Target, a DUF982 domain-containing protein from Chelativorans (its residues carry no prefix): MKEKRWSEKVSVQGEGDIIFDIVSVRQAAEFLILHWPEAHSGSWKHVHAQTACLDVLEGKRDAEDARRAFLEAAEEAGILSS

Starting antibody Fv (heavy chain H: and light chain L:, each numbered sequentially): VH: EVQLVESGGGLVQPKGSLKLSCAASGFLFSLLQMNWVRQAPGKGLEWVARIRTKAKNYVTYYADSVKDRFTISRDDSQSMLYLQMNNLKTEDTAMYYCVRFDLMYWGQGTSVTVSS VL: DIQMTQSPASLSASVGETVTITCRASGNNNNGIAWFQQKQGKSPQLLVYNADYLLDGVPSRFSGSGSGTQYSLKINSLQPEDFGSYYCQHLSIAGLTFGGGTKLEIK

Structure prediction before any mutation:
Amino acid sequence: MKEKRWSEKVSVQGEGDIIFDIVSVRQAAEFLILHWPEAHSGSWKHVHAQTACLDVLEGKRDAEDARRAFLEAAEEAGILSS
Amino acid sequence: EVQLVESGGGLVQPKGSLKLSCAASGFLFSLLQMNWVRQAPGKGLEWVARIRTKAKNYVTYYADSVKDRFTISRDDSQSMLYLQMNNLKTEDTAMYYCVRFDLMYWGQGTSVTVSS
Amino acid sequence: DIQMTQSPASLSASVGETVTITCRASGNNNNGIAWFQQKQGKSPQLLVYNADYLLDGVPSRFSGSGSGTQYSLKINSLQPEDFGSYYCQHLSIAGLTFGGGTKLEIK
Repeated sequence: MKEKRWSEKVSVQGEGDIIFDIVSVRQAAEFLILHWPEAHSGSWKHVHAQTACLDVLEGKRDAEDARRAFLEAAEEAGILSS
Repeated sequence: EVQLVESGGGLVQPKGSLKLSCAASGFLFSLLQMNWVRQAPGKGLEWVARIRTKAKNYVTYYADSVKDRFTISRDDSQSMLYLQMNNLKTEDTAMYYCVRFDLMYWGQGTSVTVSS
Repeated sequence: DIQMTQSPASLSASVGETVTITCRASGNNNNGIAWFQQKQGKSPQLLVYNADYLLDGVPSRFSGSGSGTQYSLKINSLQPEDFGSYYCQHLSIAGLTFGGGTKLEIK
């Protein structure tokens, strides 16, 4: 899977207070699918962030659009660490 | 290109059974949750069932109207989604759509008619 | 378990008019809603998600708004291709809930 890096990292808190530094669409997709807090899973922002990442990997969307979607979902979930 | 193709619909008697299939292609099916949505003739849309991914232990959810009669399942190796429908009732008559987790992609539907 | 009450059930309008369709959630809804268009004989198509985010390729004459329990879809300057059925939809942890639909017909 291609990395599709974006301009600035996004730091998010995962399970066990582990901090993940997300620097690419691939990393964001993995976090959204595998590490998202269950209490906020399946919201429209969480769903849209996943779609945006898939679109980038298919060449249909700019990586910075996916970064914005990821930030919005992470803010809603209360997991942004910076 | 994302594609979802439903099959297995048909005419069935009340209390009968039918199994629907959905062949998925053009995306990472095994990493995404999936839904069935139905629409009775001339009526609105009704969500039927959802199945999560392997990472979430294939947890399933059902609308109250089909609970204990319908079973959603998936085969990630073949990129297939299924709906086993048992003890069918006339109110189950509908077009059944396979729908991706984000609702961006819908199949063309497969028609189920439950009639004496 | 949130129910969506959509109104009106049907609406007649002329090309060029502006129409508004509303959707009310039965309980607290901090997760925005989506709006779908369905033309006769076709699968539904997503227009708006999270209350006001318009999908790429959807004409800008469509707009969504609302929060909490009250949501609206507005269509400015109706075009012939806009006639059909519209559904609001709420996403919950346990599944999806659709409104009853609005049939938009040409006057």

All structures and outcomes here come from computational prediction, not from an assay.

The first candidate tries H:D102N/L:I33P, and predicted binding drops sharply. In the parent, H:Asp102 in CDR-H3 hydrogen-bonds to the target's Thr51, while L:Ile33 in CDR-L1 grazes Trp44. The candidate cannot be placed reliably, so contacts do not show whether the lost charge or the rigid proline is responsible.

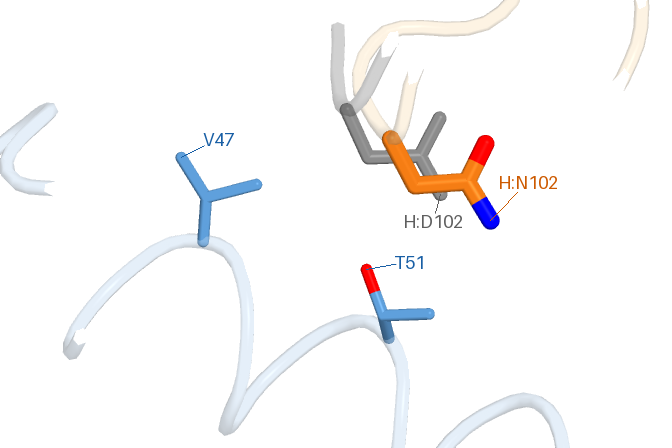
H:D102N near Val47 and Thr51, with the old side chain gray, the new one orange and target residues blue. Dashes in these pictures mark polar contacts in a single prediction; the text goes by what most predictions agree on, which may be fewer bonds.

With H:F27A/H:D102I/L:I33N, modelled binding gets much worse. Again there is no dependable pose. H:Phe27 and L:Ile33 only brush the target in the parent, so a plausible cause is that isoleucine cannot supply the side-chain hydrogen bond of H:Asp102 to Thr51.

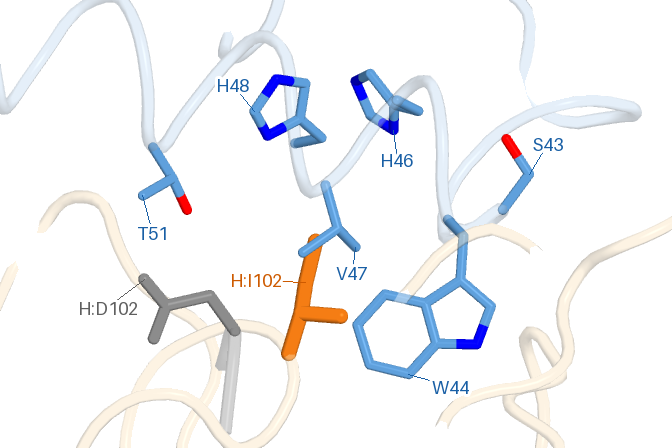
H:D102I laid onto the parent's pose, near Trp44, Val47, His48 and Thr51.

The H:L32V/L:G32Y/L:A34V variant is predicted to perform far worse than the parent. The shorter H:Val32 scarcely reaches Leu54, and L:Val34 loses the alanine's contact with Trp44. L:Tyr32 rests against Ser43 and Trp44 but lacks the glycine's backbone hydrogen bond. L:Asn31 and H:Leu103 also lose their hold on this patch, suggesting that added bulk in CDR-L1 disturbs the fit.

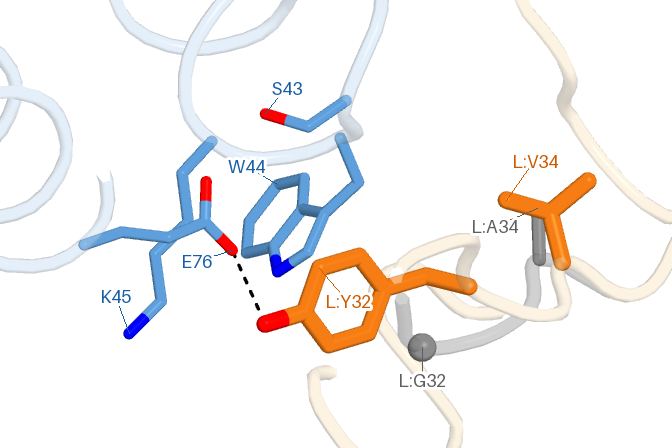
L:G32Y/L:A34V near Ser43, Trp44 and Lys45.

The H:K56A/L:Y49S edits reduce predicted affinity. Alanine removes the salt bridge from H:Lys56 in CDR-H2 to Glu38. In the framework, L:Ser49 still meets Trp44 but loses the tyrosine's packing and hydrogen bond with His48, probably because it is too short. Either loss could contribute.

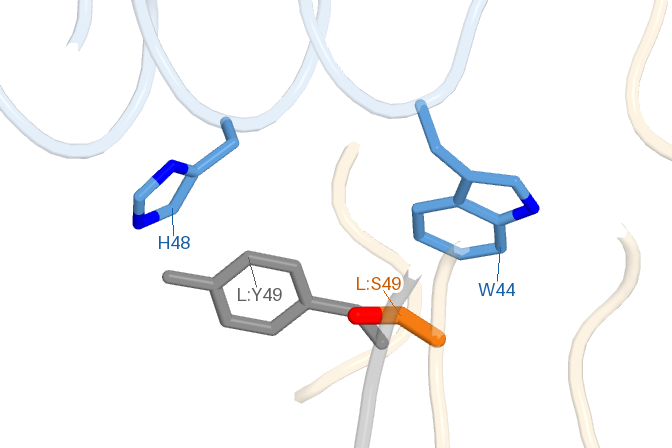
L:Y49S beside Trp44 and His48.

The next candidate tries H:L28T/H:F101I/L:I93E, and computed binding falls steeply. H:Thr28 gains hydrogen bonds to Glu58, but H:Ile101 in CDR-H3 covers only Val47, where phenylalanine also reaches Gln50 and Leu54. L:Glu93 in CDR-L3 puts a negative charge near Glu38. Repulsion and reduced packing may outweigh the new bonds.

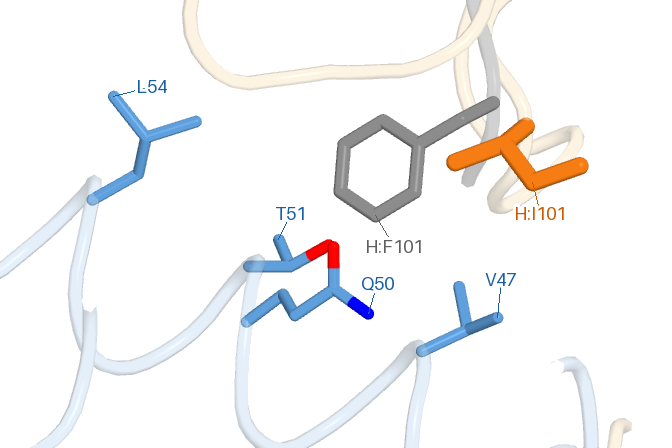
H:F101I near Val47, Gln50, Thr51 and Leu54.

With H:L32R/L:Y53T, predicted binding gets better, and this candidate becomes the parent. H:Arg32 in CDR-H1 keeps the leucine's packing against Leu54 and adds salt bridges to Asp55 and Glu58: its long aliphatic stem and charged tip suit a hydrophobic spot bordered by acids. The backbones of H:Gly26 and H:Leu28 gain hydrogen bonds to Lys60 and Glu58, respectively, although the CDR-H2 salt bridges to Glu38 disappear. Neither residue at L:53 makes a lasting contact, so arginine is the likelier contributor.

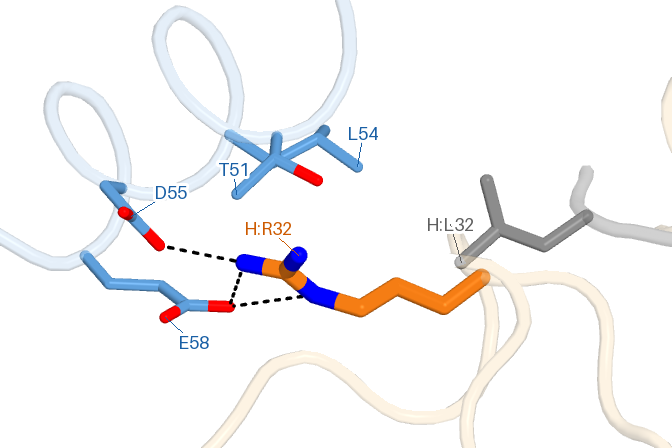
H:L32R near Leu54, Asp55 and Glu58.

The H:A55W/H:K56I/H:R100K variant performs far worse than the parent in the model. In the parent, H:Ala55 and H:Lys56 skim Ile33 and Leu34, and H:Arg100 skims Thr51 and Asp55. Tryptophan may crowd this edge, but without a reliable pose the cause stays open.

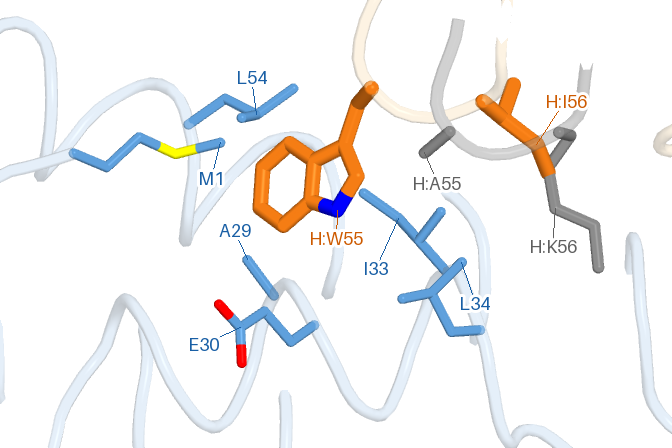
H:A55W/H:K56I near the target's Glu30, Ile33 and Leu34.

The H:R32K/H:D102T/L:I93T edits greatly reduce expected affinity. They replace the arginine bridging Asp55 and Glu58, the aspartate bonded to Thr51, and a peripheral isoleucine. No trustworthy pose emerges, as with the other candidates that replace H:Asp102, which suggests that this aspartate matters.

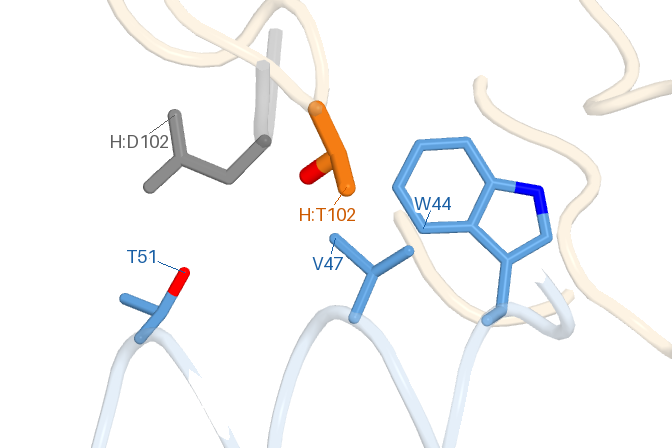
H:D102T laid onto the parent's pose, near Trp44, Val47 and Thr51.

Another candidate tries H:Q33E/H:T53I/L:I93Q; modelled binding rises, and all three edits pass into the new parent. H:Ile53 in CDR-H2 makes a hydrophobic contact with the target's Ile33 that threonine lacks. L:Gln93 hydrogen-bonds to the Glu38 backbone where isoleucine only grazes, and its neutral amide avoids the like-charge pairing seen with glutamate. Position H:33 has no stable contact before or after. Either new interaction may account for the gain.

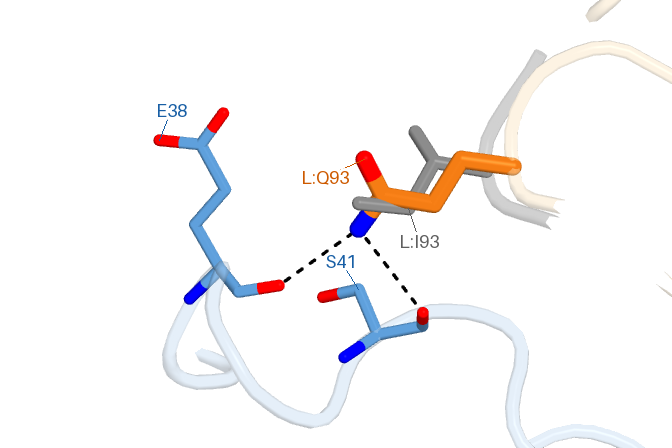
L:I93Q beside Glu38 and Ser41.

With L:N29I/L:I33V, predicted binding stays about where it was, and the parent is kept. Position L:29 remains out of steady contact, and L:33 still just brushes Trp44. Neighbouring L:Asn31 loses its contacts with Gly42, Ser43 and Trp44 at no evident cost.

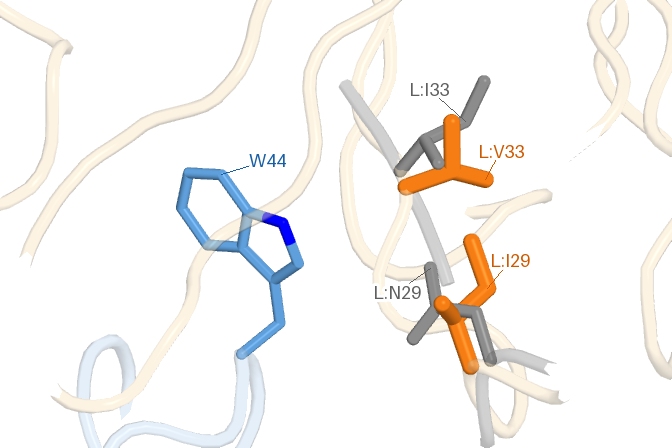
L:N29I/L:I33V with Trp44.

The H:F27H/L:A34V/L:Q93H variant is computed to perform worse than the parent. Position H:27 stays marginal and L:Val34 still meets Trp44, but L:His93 loses the hydrogen bond to the Glu38 backbone. L:Asn31 also loses its hydrogen bonds, though the previous candidate tolerates that. The missing glutamine or the bulkier valine is therefore a likelier cause.

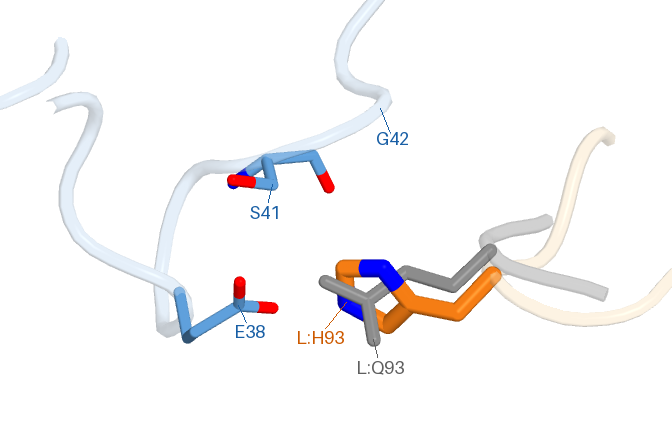
L:Q93H near Glu38, Ser41 and Gly42.

The L:I33G/L:Y49M/L:L91F edits are roughly neutral for predicted affinity and are not adopted. L:Met49 preserves packing against Trp44 and His48, L:Phe91 preserves it against Trp44 and Val47, and L:33 remains peripheral. L:Leu46 and L:Gln89 gain contacts with Trp44 as L:Asn31 loses its hydrogen bonds. This patch appears to accept different large hydrophobic side chains.

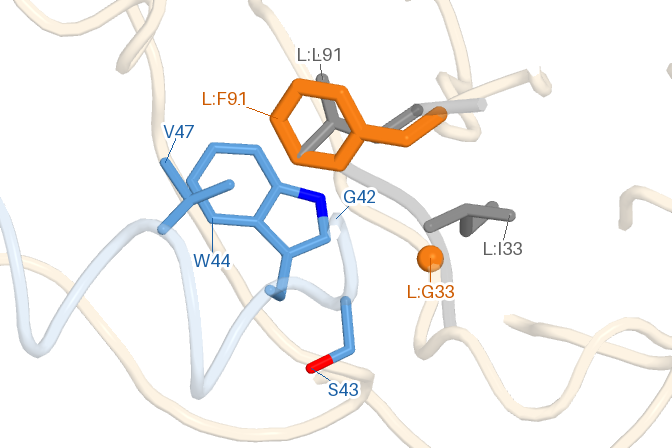
L:I33G/L:L91F near Ser43, Trp44 and Val47.

When H:R32L/L:N31L is tried, computed binding drops sharply. The leucines keep the packing against Leu54 and Ser43, respectively, but forfeit the salt bridges to Asp55 and Glu58 and the hydrogen bonds to the Gly42 and Trp44 backbones. Because those hydrogen bonds seem dispensable elsewhere, the salt bridges are probably the greater loss.

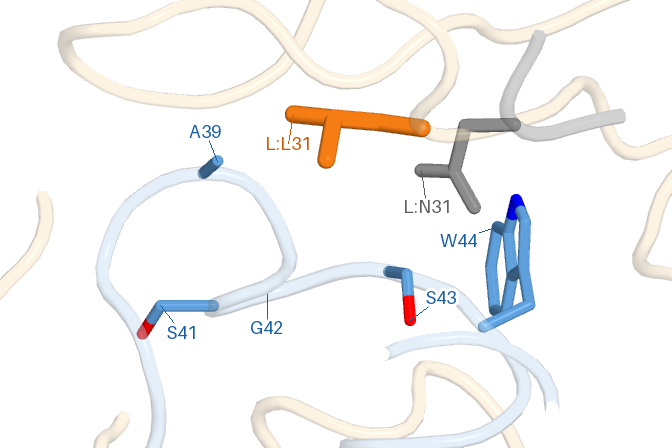
L:N31L near Gly42, Ser43 and Trp44.

With H:L103F/L:I33V, modelled binding is essentially unchanged, so the parent stays. H:Phe103 in CDR-H3 lies against Trp44 as leucine does, and L:Val33 touches it as lightly as isoleucine. Both edits conserve hydrophobic character, which may explain the tolerance.

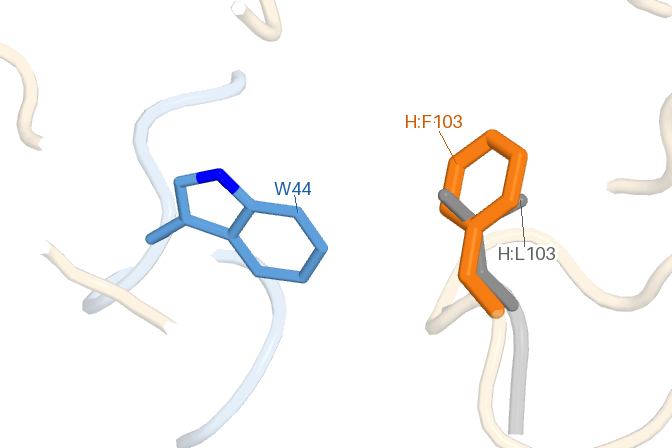
H:L103F beside Trp44.

The H:L103W/L:Y49R/L:N50R variant is expected to perform far worse than the parent. All three positions still contact Trp44, and L:Arg49 hydrogen-bonds to His48. L:Arg50 in CDR-L2 gains a salt bridge to Glu76 but sits close to the positive Lys45. Repulsion, or too much bulk and charge around Trp44, could explain the decline.

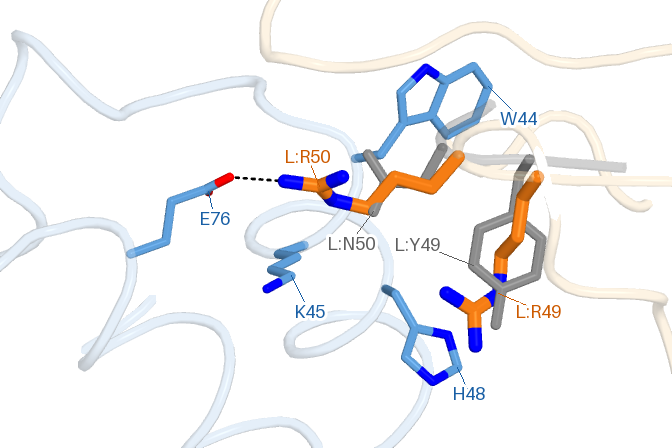
L:Y49R/L:N50R near Trp44, Lys45, His48 and Glu76.

The H:L28F/L:N31S/L:Y49F edits have little effect on predicted affinity and are not carried forward. H:Phe28 retains the backbone hydrogen bond to Glu58 and also reaches Leu57. L:Ser31 keeps the Ser43 contact and bonds to Trp44 backbone to backbone. L:Phe49 covers Trp44 and His48 as tyrosine does, suggesting that the hydroxyl is unnecessary.

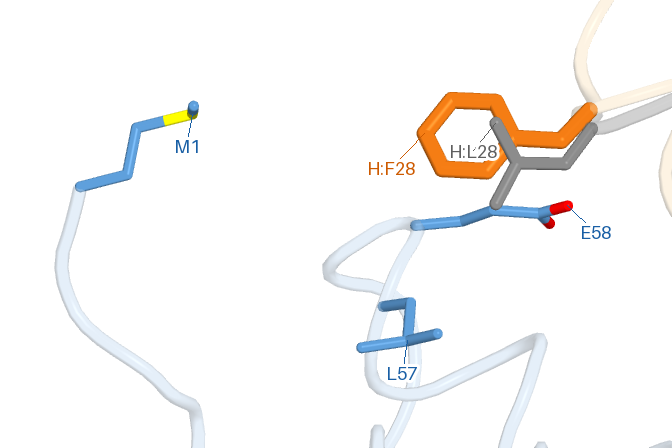
H:L28F near Met1, Leu57 and Glu58.

When H:L28T/H:L103F is tried, modelled binding holds about steady, and the parent is retained. H:Thr28 trades packing against Glu58 for a side-chain hydrogen bond while keeping the backbone one, and H:Phe103 again meets Trp44. Position H:28 may be permissive because its recurring bond uses the main chain.

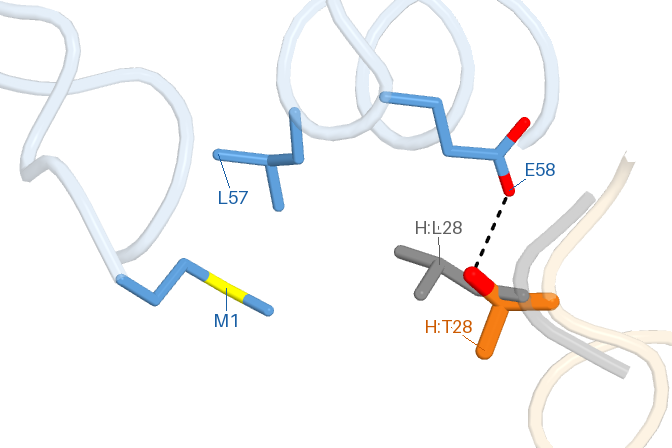
H:L28T near Met1, Leu57 and Glu58.

The best design overall carries H:L32R/H:Q33E/H:T53I/L:Y53T/L:I93Q. Its interface is modelled with confidence, and it is predicted to bind far better than the start.

Final sequence: VH: EVQLVESGGGLVQPKGSLKLSCAASGFLFSLREMNWVRQAPGKGLEWVARIRIKAKNYVTYYADSVKDRFTISRDDSQSMLYLQMNNLKTEDTAMYYCVRFDLMYWGQGTSVTVSS VL: DIQMTQSPASLSASVGETVTITCRASGNNNNGIAWFQQKQGKSPQLLVYNADTLLDGVPSRFSGSGSGTQYSLKINSLQPEDFGSYYCQHLSQAGLTFGGGTKLEIK

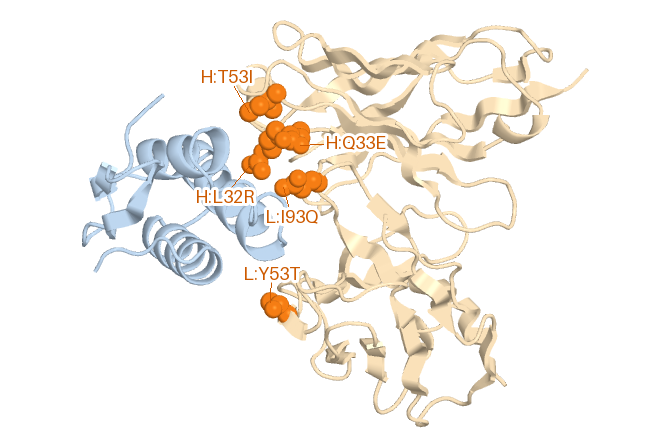
The final complex, with the target pale blue, the binder pale orange and side chains that differ from the start as orange spheres.

The predictions favor a binder that surrounds Trp44 and Val47 with uncharged packing and matches the polar groups nearby, although every edit comes with others and individual roles are inferred. The packing comes from L:Ala34, L:Asn50 and H:Phe101, with leucine or phenylalanine at H:103 and L:91, and tyrosine, phenylalanine or methionine at L:49 to reach His48. The favored polar partners are arginine at H:32 for Asp55 and Glu58, aspartate at H:102 for Thr51, and glutamine at L:93 for the Glu38 backbone. Isoleucine at H:53 suits the target's Ile33, while H:28 accepts varied side chains. The predictions argue against replacing H:Asp102 or H:Arg32, enlarging L:Gly32, L:Ala34 or H:Ala55, shrinking L:49 to serine, or placing negative charge beside Glu38 or positive charge beside Lys45.